# Design review: a minibinder against a Pseudomonadota cyclase family protein

Target sequence, possibly one domain of the protein: MCDGPNTKGRTGWRGWLDLPSREARRTDAKWIDLTYPFSSSVPRSAMFAAPQFSYFARMPEKPLNITYMETIVHMGTHVDAPRHFYADGPSMDEIPLERLMGEGAVIRLDKSINEEIGVADLAAASPMIEPGDIVAIDTGWSARWGTPEWNQHPYLSLEAARWLVDRKVKLVAVDTATPDLPFDLRSVDFSFPVHCLLLKDGVLISEQVANLRQLAGKRVEFLFCPLSIEGCDGAPARVLARELTM

Starting binder, 63 residues: MKSPLEKLSPEDRAVAKEAAIIIMRNAGNEGSEEYLEAVRIFNRVTPGLTPDEKQRFMFRFVV

In silico complex, binder last:
Amino acid sequence: MCDGPNTKGRTGWRGWLDLPSREARRTDAKWIDLTYPFSSSVPRSAMFAAPQFSYFARMPEKPLNITYMETIVHMGTHVDAPRHFYADGPSMDEIPLERLMGEGAVIRLDKSINEEIGVADLAAASPMIEPGDIVAIDTGWSARWGTPEWNQHPYLSLEAARWLVDRKVKLVAVDTATPDLPFDLRSVDFSFPVHCLLLKDGVLISEQVANLRQLAGKRVEFLFCPLSIEGCDGAPARVLARELTM
Amino acid sequence: MKSPLEKLSPEDRAVAKEAAIIIMRNAGNEGSEEYLEAVRIFNRVTPGLTPDEKQRFMFRFVV
Repeated sequence: MCDGPNTKGRTGWRGWLDLPSREARRTDAKWIDLTYPFSSSVPRSAMFAAPQFSYFARMPEKPLNITYMETIVHMGTHVDAPRHFYADGPSMDEIPLERLMGEGAVIRLDKSINEEIGVADLAAASPMIEPGDIVAIDTGWSARWGTPEWNQHPYLSLEAARWLVDRKVKLVAVDTATPDLPFDLRSVDFSFPVHCLLLKDGVLISEQVANLRQLAGKRVEFLFCPLSIEGCDGAPARVLARELTM
Repeated sequence: MKSPLEKLSPEDRAVAKEAAIIIMRNAGNEGSEEYLEAVRIFNRVTPGLTPDEKQRFMFRFVV
């Protein structure tokens, strides 16, 4: 299992963002799977080993299949805990469930290679982003999964990330590798400022979320189901959403 | 711990940055000529960095 808080890393986690009360809405809509299949071929940073799968047991030699998996937990569709960037922040097993589920919006922002998402984009978004929301951003980058252009993705400006915190968004989901600058645009002193800003106030991040286009422009009920790995900084997740009926 | 940036000239930092980007672009293609040349260039312009310091530099570019 992962260790507890790291006494020599970045500190200053500020606690879970206070959220407004929200009445639960009901819907009969079908759940949409917003998750990429997890495999040894998921896009990754070159420094990260590809996910490895091997058999402890395999049919027909054994009566069942049992698989070993070895992976970095920040791959494929996943959720980041504040522990990812704050040694004093909560780990995956410490995230309250209400931070991982509830009503929000899928917003469509048609963006080009390496293009910024600014405050104006979020403020004008449809549907309107409301306090307490989970917000998923459909940039169209799901179409680039597994291609060279995957890493030339749109990104949040620091001001846009601050706007989301000030708006009391509780989780930001992106269909890109990361909400921070694509690596082509980074300076040599890059510090992951969007991650740090969001996670500092307990705004969760989910990356590499799939299939958002079919929900674009809609209010939805989200369910983010990461593995509850004790002490861990992130985990692969099954991510689901369903349309809220008007 | 002291930043690797403080050990590199501005010129060497720029070359190291370009090499790092090419390395990251080639995830899954680590045997390619482009990847291998980028690794050679990175190491050539960072001879005063320890392996740990080189990793700290490279971690600026993970996604």

The site on the target consists mostly of loops. One stretch, R44 to F48, offers a positive charge, a serine hydroxyl and hydrophobic side chains. Another, A177 to F192, presents F183 and V188 among polar groups. The binder meets them mainly with helix 2, helix 4 and its C-terminal tail.

All structures and binding changes here are computed predictions, and none is confirmed by measurement. Each trial makes its swaps in the parent sequence, the best design up to that point.

## Trial 1: M24E and V63N

The M24E, V63N variant's affinity for the target is estimated to be higher than that of the starting design. Binder M24 rests against target A46, M47 and F183; E24 keeps F183 and hydrogen bonds to S45 and the A46 backbone. At the binder's tip, N63 stays against target A177 and T178 but trades valine's backbone bond to S45 for hydrogen bonds to N151 and R186.

Both swaps plausibly satisfy polar groups that hydrophobic side chains cannot, though their contributions are not separable. Both carry forward.

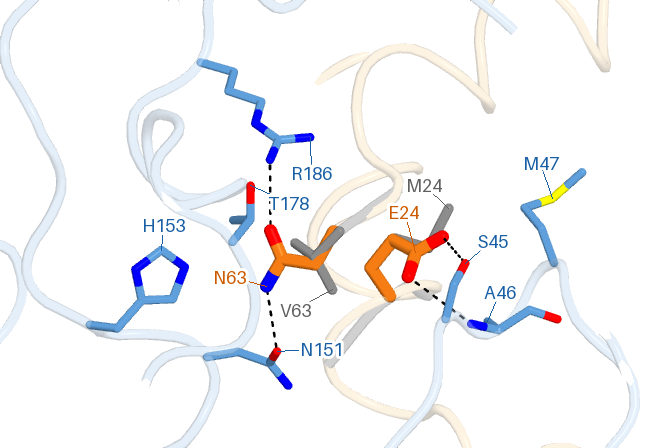
V63N and M24E near target S45, A46, N151 and R186, with old side chains gray, new ones orange and target residues blue. These views use one predicted model apiece and draw its polar contacts as dashes; the text goes by what most predictions agree on, which may be fewer bonds.

## Trial 2: A14E and F59L

Variant A14E, F59L, assessed against the target, shows a predicted gain in affinity. Binder E14 just grazes target V188, where alanine has no lasting contact. L59 gives up phenylalanine's packing against target M47 and only brushes F192. Elsewhere, binder R13 and K17 gain packing on target V188 and S187, while K17, F57 and R60 lose other contacts. These shifts do not clearly explain the gain. Both swaps join the parent sequence.

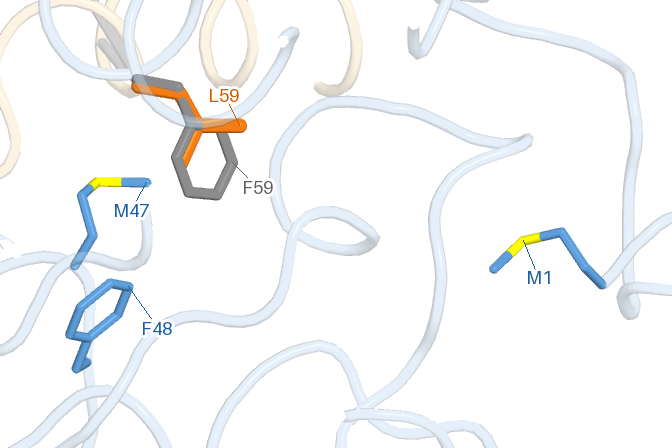
F59L with target M1, M47 and F48.

## Trial 3: E6K and P10K

Here E6K and P10K are examined, and predicted binding is essentially unaffected. Neither binder position holds a contact with the target before or after, which probably explains why the added positive charge is tolerated. The parent sequence stays as it is.

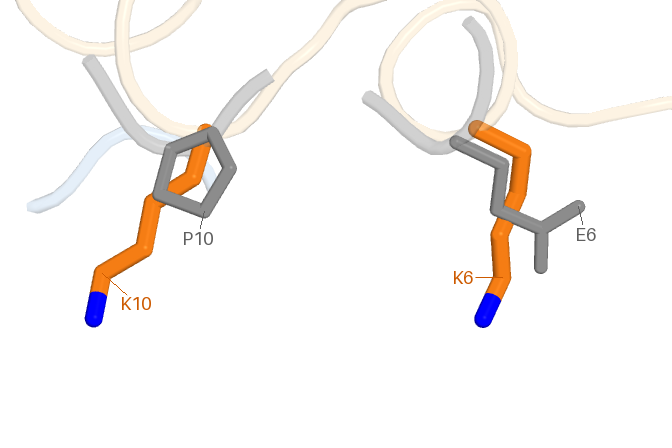
E6K and P10K, with no target residue near enough to draw.

## Trial 4: F57M and R60K

The computed binding verdict on F57M with R60K: greatly worsened. In the parent sequence, R60 lies against target D189 and hydrogen bonds to the backbone of D189 and F190, while F57 skims V188. The variant cannot be placed reliably, so its contacts are unknown. Lysine may be unable to reproduce the bonding of arginine's broad guanidinium group, but F57M could share the blame. Neither is kept.

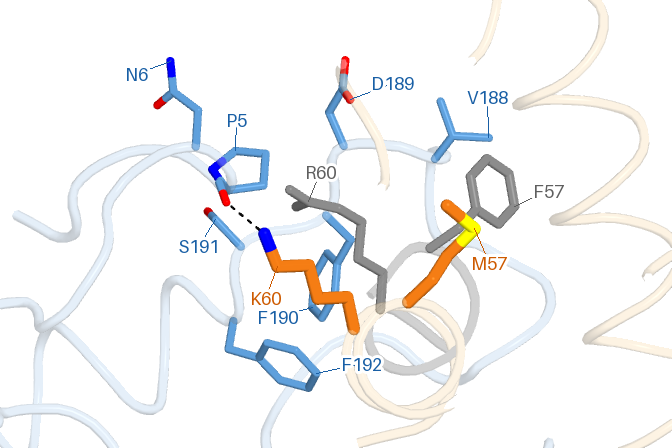
R60K and F57M beside target V188, D189, F190 and F192.

## Trial 5: L5V, E24M, A27V and V62I

By the model's reckoning, the L5V, E24M, A27V, V62I variant is a weaker binder than the parent sequence. Binder M24 regains target M47 but forfeits the hydrogen bonds to S45 and A46, and the shorter V5 no longer reaches target D189. Binder V27 and I62 add packing against target R44 and F192, respectively. The extra packing apparently fails to make up for the losses, and the set is dropped.

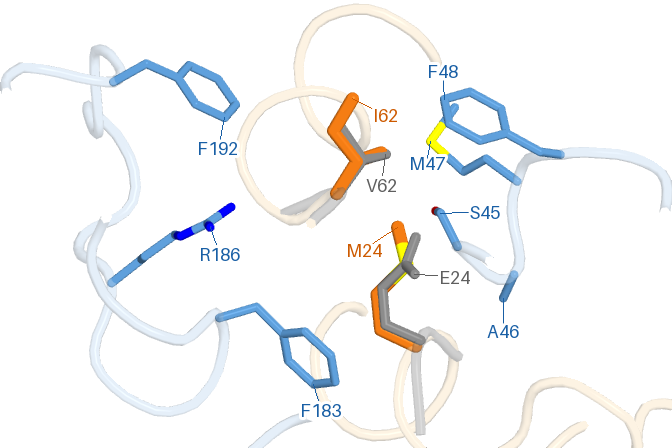
V62I and E24M among target S45, A46, M47, F183 and F192.

## Trial 6: K17Q and R60Q

With K17Q and R60Q, affinity is estimated to be lower than that of the parent sequence. Binder Q17 keeps lysine's packing and adds a bond to the target's V188 backbone. Q60 retains bonds to target R186 and D189 but loses the F190 backbone bond and the packing on D189. Binder F61 also leaves target F183. As in trial 4, arginine seems valuable at position 60, though it is not tested alone. Neither swap is retained.

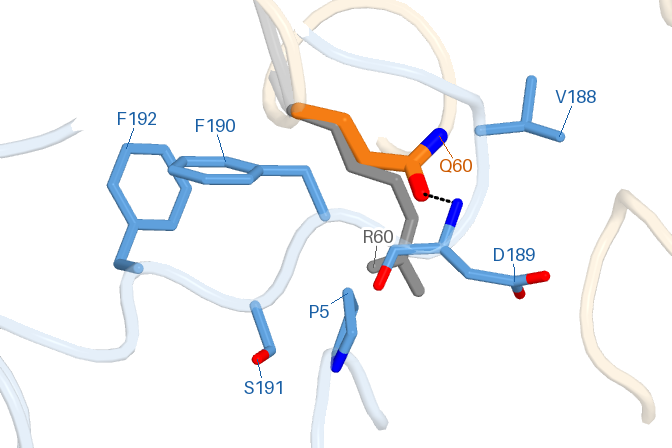
R60Q alongside target V188, D189 and F190.

## Trial 7: G28T and N63I

Variant G28T, N63I, modelled against the target, shows a loss in affinity. Binder I63 packs against target R44, S45, A177 and F183, but its hydrocarbon side chain cannot make asparagine's bonds to N151 and R186. T28 lacks glycine's faint touch on target R44, and binder E30 loses its salt bridge to that arginine. Either polar loss could account for the result. The parent sequence stands.

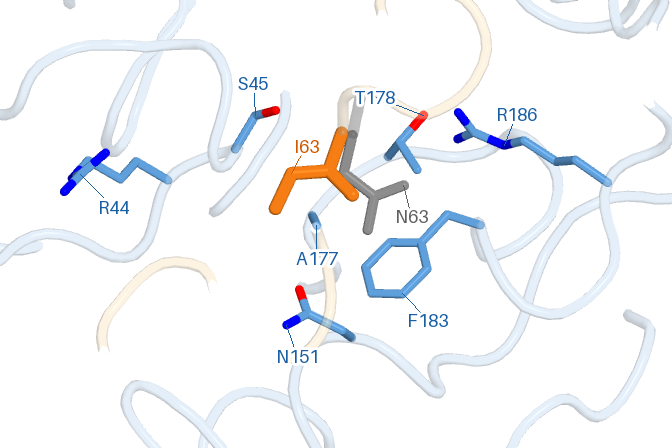
N63I surrounded by target R44, S45, N151, A177, F183 and R186.

## Trial 8: K17E, A27W, L59I and N63T

Here K17E, A27W, L59I and N63T are examined, and predicted binding is sharply diminished. No dependable bound structure emerges, so only the old contacts offer clues. K17E reverses a charge beside target S187 and V188, near acidic D184 and D189. A27W puts a bulky ring where alanine meets target A46, and N63T shortens the side chain that bonds to target N151 and R186. No single cause can be assigned, and all are discarded.

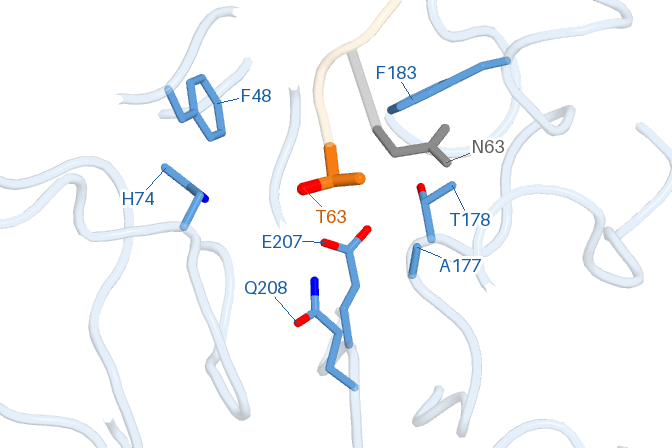
N63T with target F48, A177, T178 and F183.

## Trial 9: K17L and E24M

The predicted binding verdict on K17L with E24M: worsened. Binder L17 holds target V188 but lets go of S187. M24 again exchanges the hydrogen bonds to target S45 and A46 for packing on M47. Binder N63 also loses its bond to target R186 while gaining a backbone bond to S45. Together with trials 1 and 5, this suggests that glutamate suits position 24 better than methionine. Neither swap carries forward.

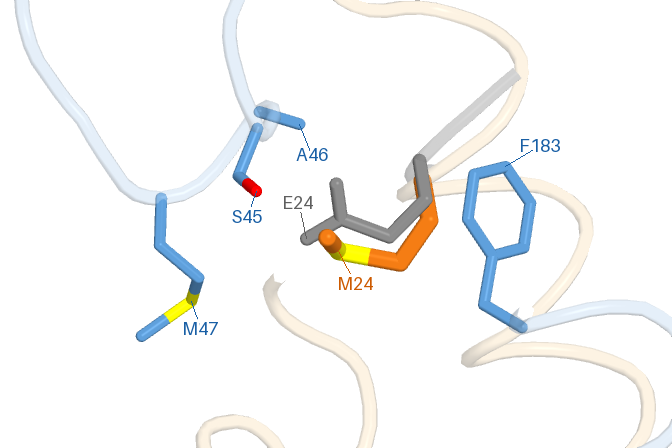
E24M facing target S45, A46, M47 and F183.

## Trial 10: K2Y and E24Y

As the model has it, the K2Y, E24Y variant is a far weaker binder than the parent sequence. Its placement is too uncertain to read contacts from. Binder K2 has no persistent target partner, so suspicion falls on position 24, where a tyrosine ring may fit poorly between target S45, A46 and F183 and disrupt glutamate's hydrogen bonds. The pair is set aside.

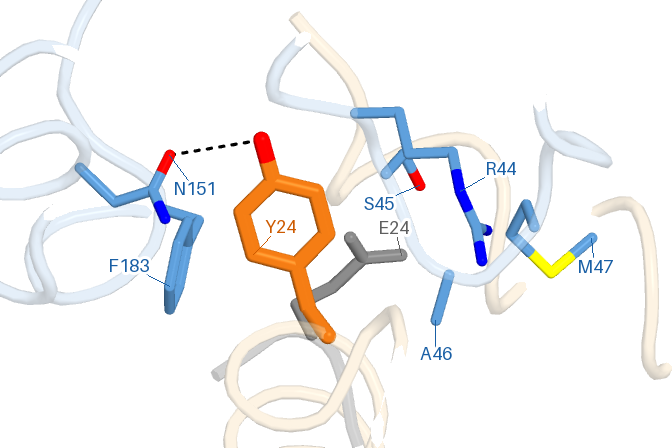
E24Y near target S45, A46, M47 and F183.

## Trial 11: P4Y, R13Q, K17R and R44E

With P4Y, R13Q, K17R and R44E in the binder, affinity is estimated to be higher than that of the parent sequence. R17 preserves the packing on target S187 and V188 and adds a hydrogen bond to the R186 backbone. Q13 rests on target V188 as arginine does, and binder F57 settles against it too. Binder positions 4 and 44 make no stable target contact in either form.

The longer reach of R17 is a plausible source of the gain, but it is not isolated. All four swaps enter the parent sequence.

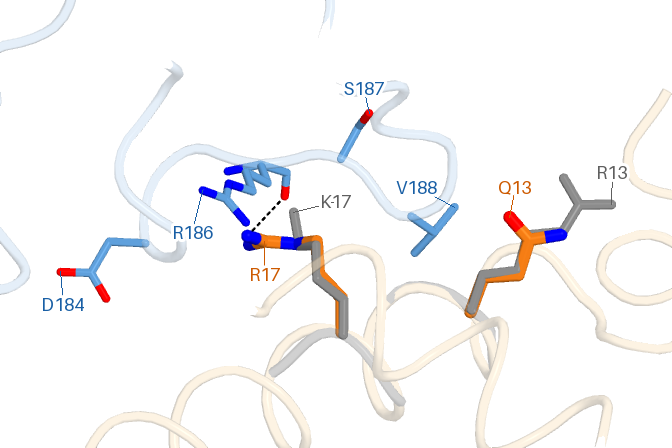
K17R and R13Q beside target D184, R186, S187 and V188.

## Trial 12: R17K, I21V, R25N and N63V

Variant R17K, I21V, R25N, N63V, assessed against the target, gives a computed loss in affinity. Binder K17 drops the bond to the target's R186 backbone, and V21 no longer reaches target D184. N25 gives up target F183 and the D184 salt bridge for a bond to N151. V63 replaces the bonds to target N151 and R186 with a backbone bond to S45, which loses its bond to binder E24. New packing on target M47 and F192 seems insufficient to offset the thinner polar network. None is kept.

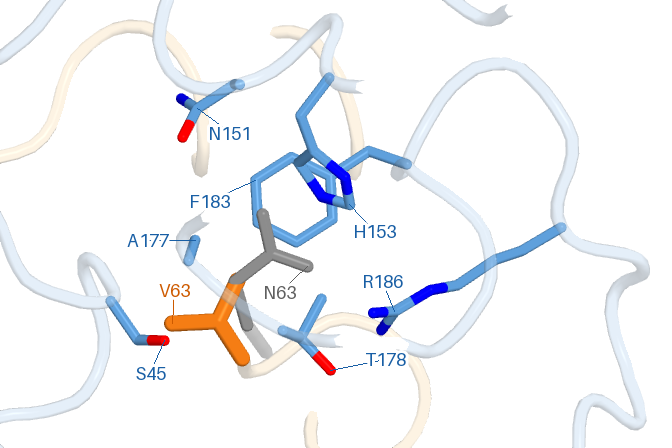
N63V among target S45, N151, A177, T178 and R186.

## Trial 13: M1G and F57V

Here M1G and F57V are examined, and modelled binding is diminished. Binder position 1 has no settled contact either way. V57 still touches target V188, as F61 now does, but binder R17 loses its packing on target S187 and V188 while gaining a bond to the D184 backbone. Binder R60 stops packing on target D189. The larger phenylalanine may help hold these neighbors in place. The parent sequence is unchanged.

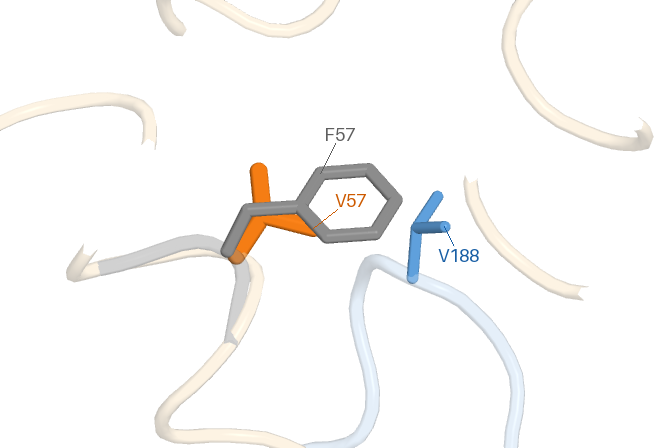
F57V next to target V188.

## Trial 14: K2F, L5H, I21E and F57E

The predicted binding verdict on K2F, L5H, I21E and F57E together: much worsened. The variant yields no trustworthy complex. In the parent sequence, L5 and F57 cover target V188, and I21 lies on F183 and D184. Polar replacements probably spoil that hydrophobic cover, and the glutamates may be repelled by target D184 and D189. The swaps are dropped.

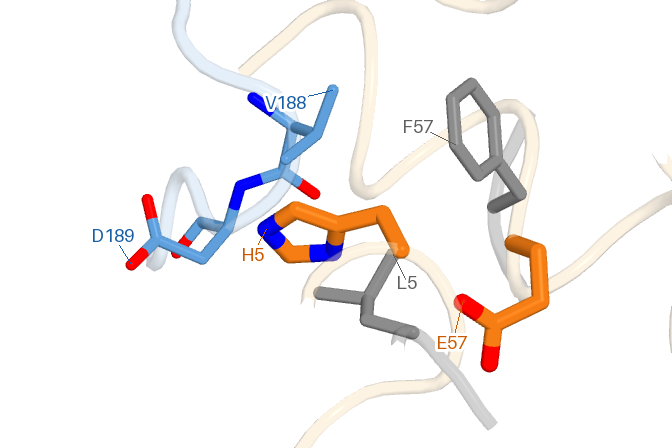
L5H and F57E near target V188 and D189, with the variant laid onto the earlier design's pose.

## Trial 15: M1G and P47A

By the model's reckoning, the M1G, P47A variant binds about as well as the parent sequence. Neither original residue engages the target; afterward, G1 only brushes target C2, D3 and G4, and binder A47 remains uninvolved. Since M1G is tolerated here, F57V is the likelier cause of the decline in trial 13. Neither swap is adopted.

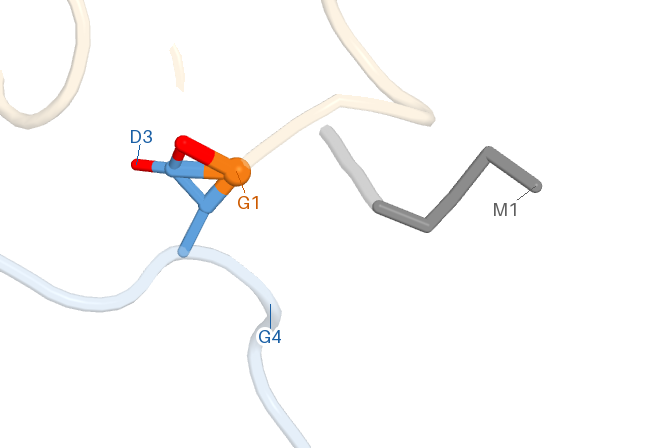
M1G near target D3 and G4, with the old binder laid onto the new pose.

## Trial 16: E18Q and E34A

The E18Q, E34A variant's affinity is estimated to be close to that of the parent sequence. These positions, in binder helices 2 and 3, have no sustained target contact before or after, so their charges appear dispensable. The parent sequence is retained.

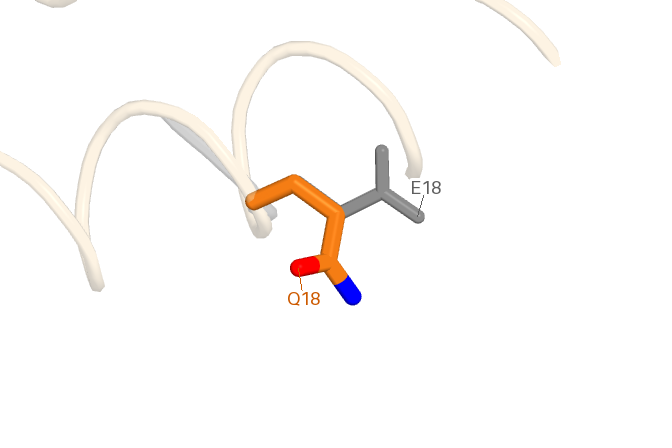
E18Q, with no target residue close enough to show.

## The resulting design

The best design comes from trial 11 and carries P4Y, R13Q, A14E, K17R, M24E, R44E, F59L and V63N. It is predicted to bind far better than the start, with a confidently modelled interface.

Final binder: MKSYLEKLSPEDQEVAREAAIIIERNAGNEGSEEYLEAVRIFNEVTPGLTPDEKQRFMLRFVN

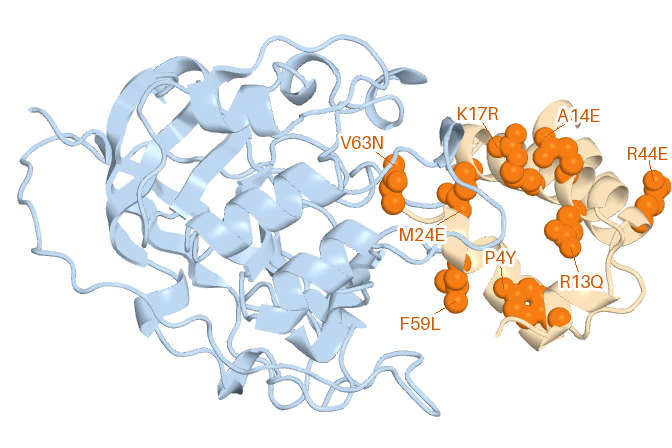
The whole final complex, with the target pale blue, the binder pale orange and side chains that differ from the start as orange spheres.

## What this target wants from a binder

The predictions favor hydrogen bonding side chains set around hydrophobic contacts, although every trial combines swaps and each positional preference is therefore an inference. Glutamate is favored at binder position 24, for target S45 and the A46 backbone, and asparagine at 63, for target N151 and R186. Arginines at 17 and 60 suit the target's backbone at R186 and F190. Binder R25 and E30 supply salt bridges to target D184 and R44.

For packing, the favored design keeps L5 and a large, aromatic F57 on target V188, and I21 and F61 on target F183. Binder M58 and V62 cover target M47, and a small A27 sits against target A46.

The predictions disfavor hydrophobic or aromatic replacements at binder position 24, hydrophobic ones at 63, shorter side chains at 60 and acidic ones at 17, 21 or 57. Extra packing on target M47 or F192 does not rescue variants that give up the polar bonds, and charge changes at binder positions 6, 10, 18 and 34 are expected to make little difference.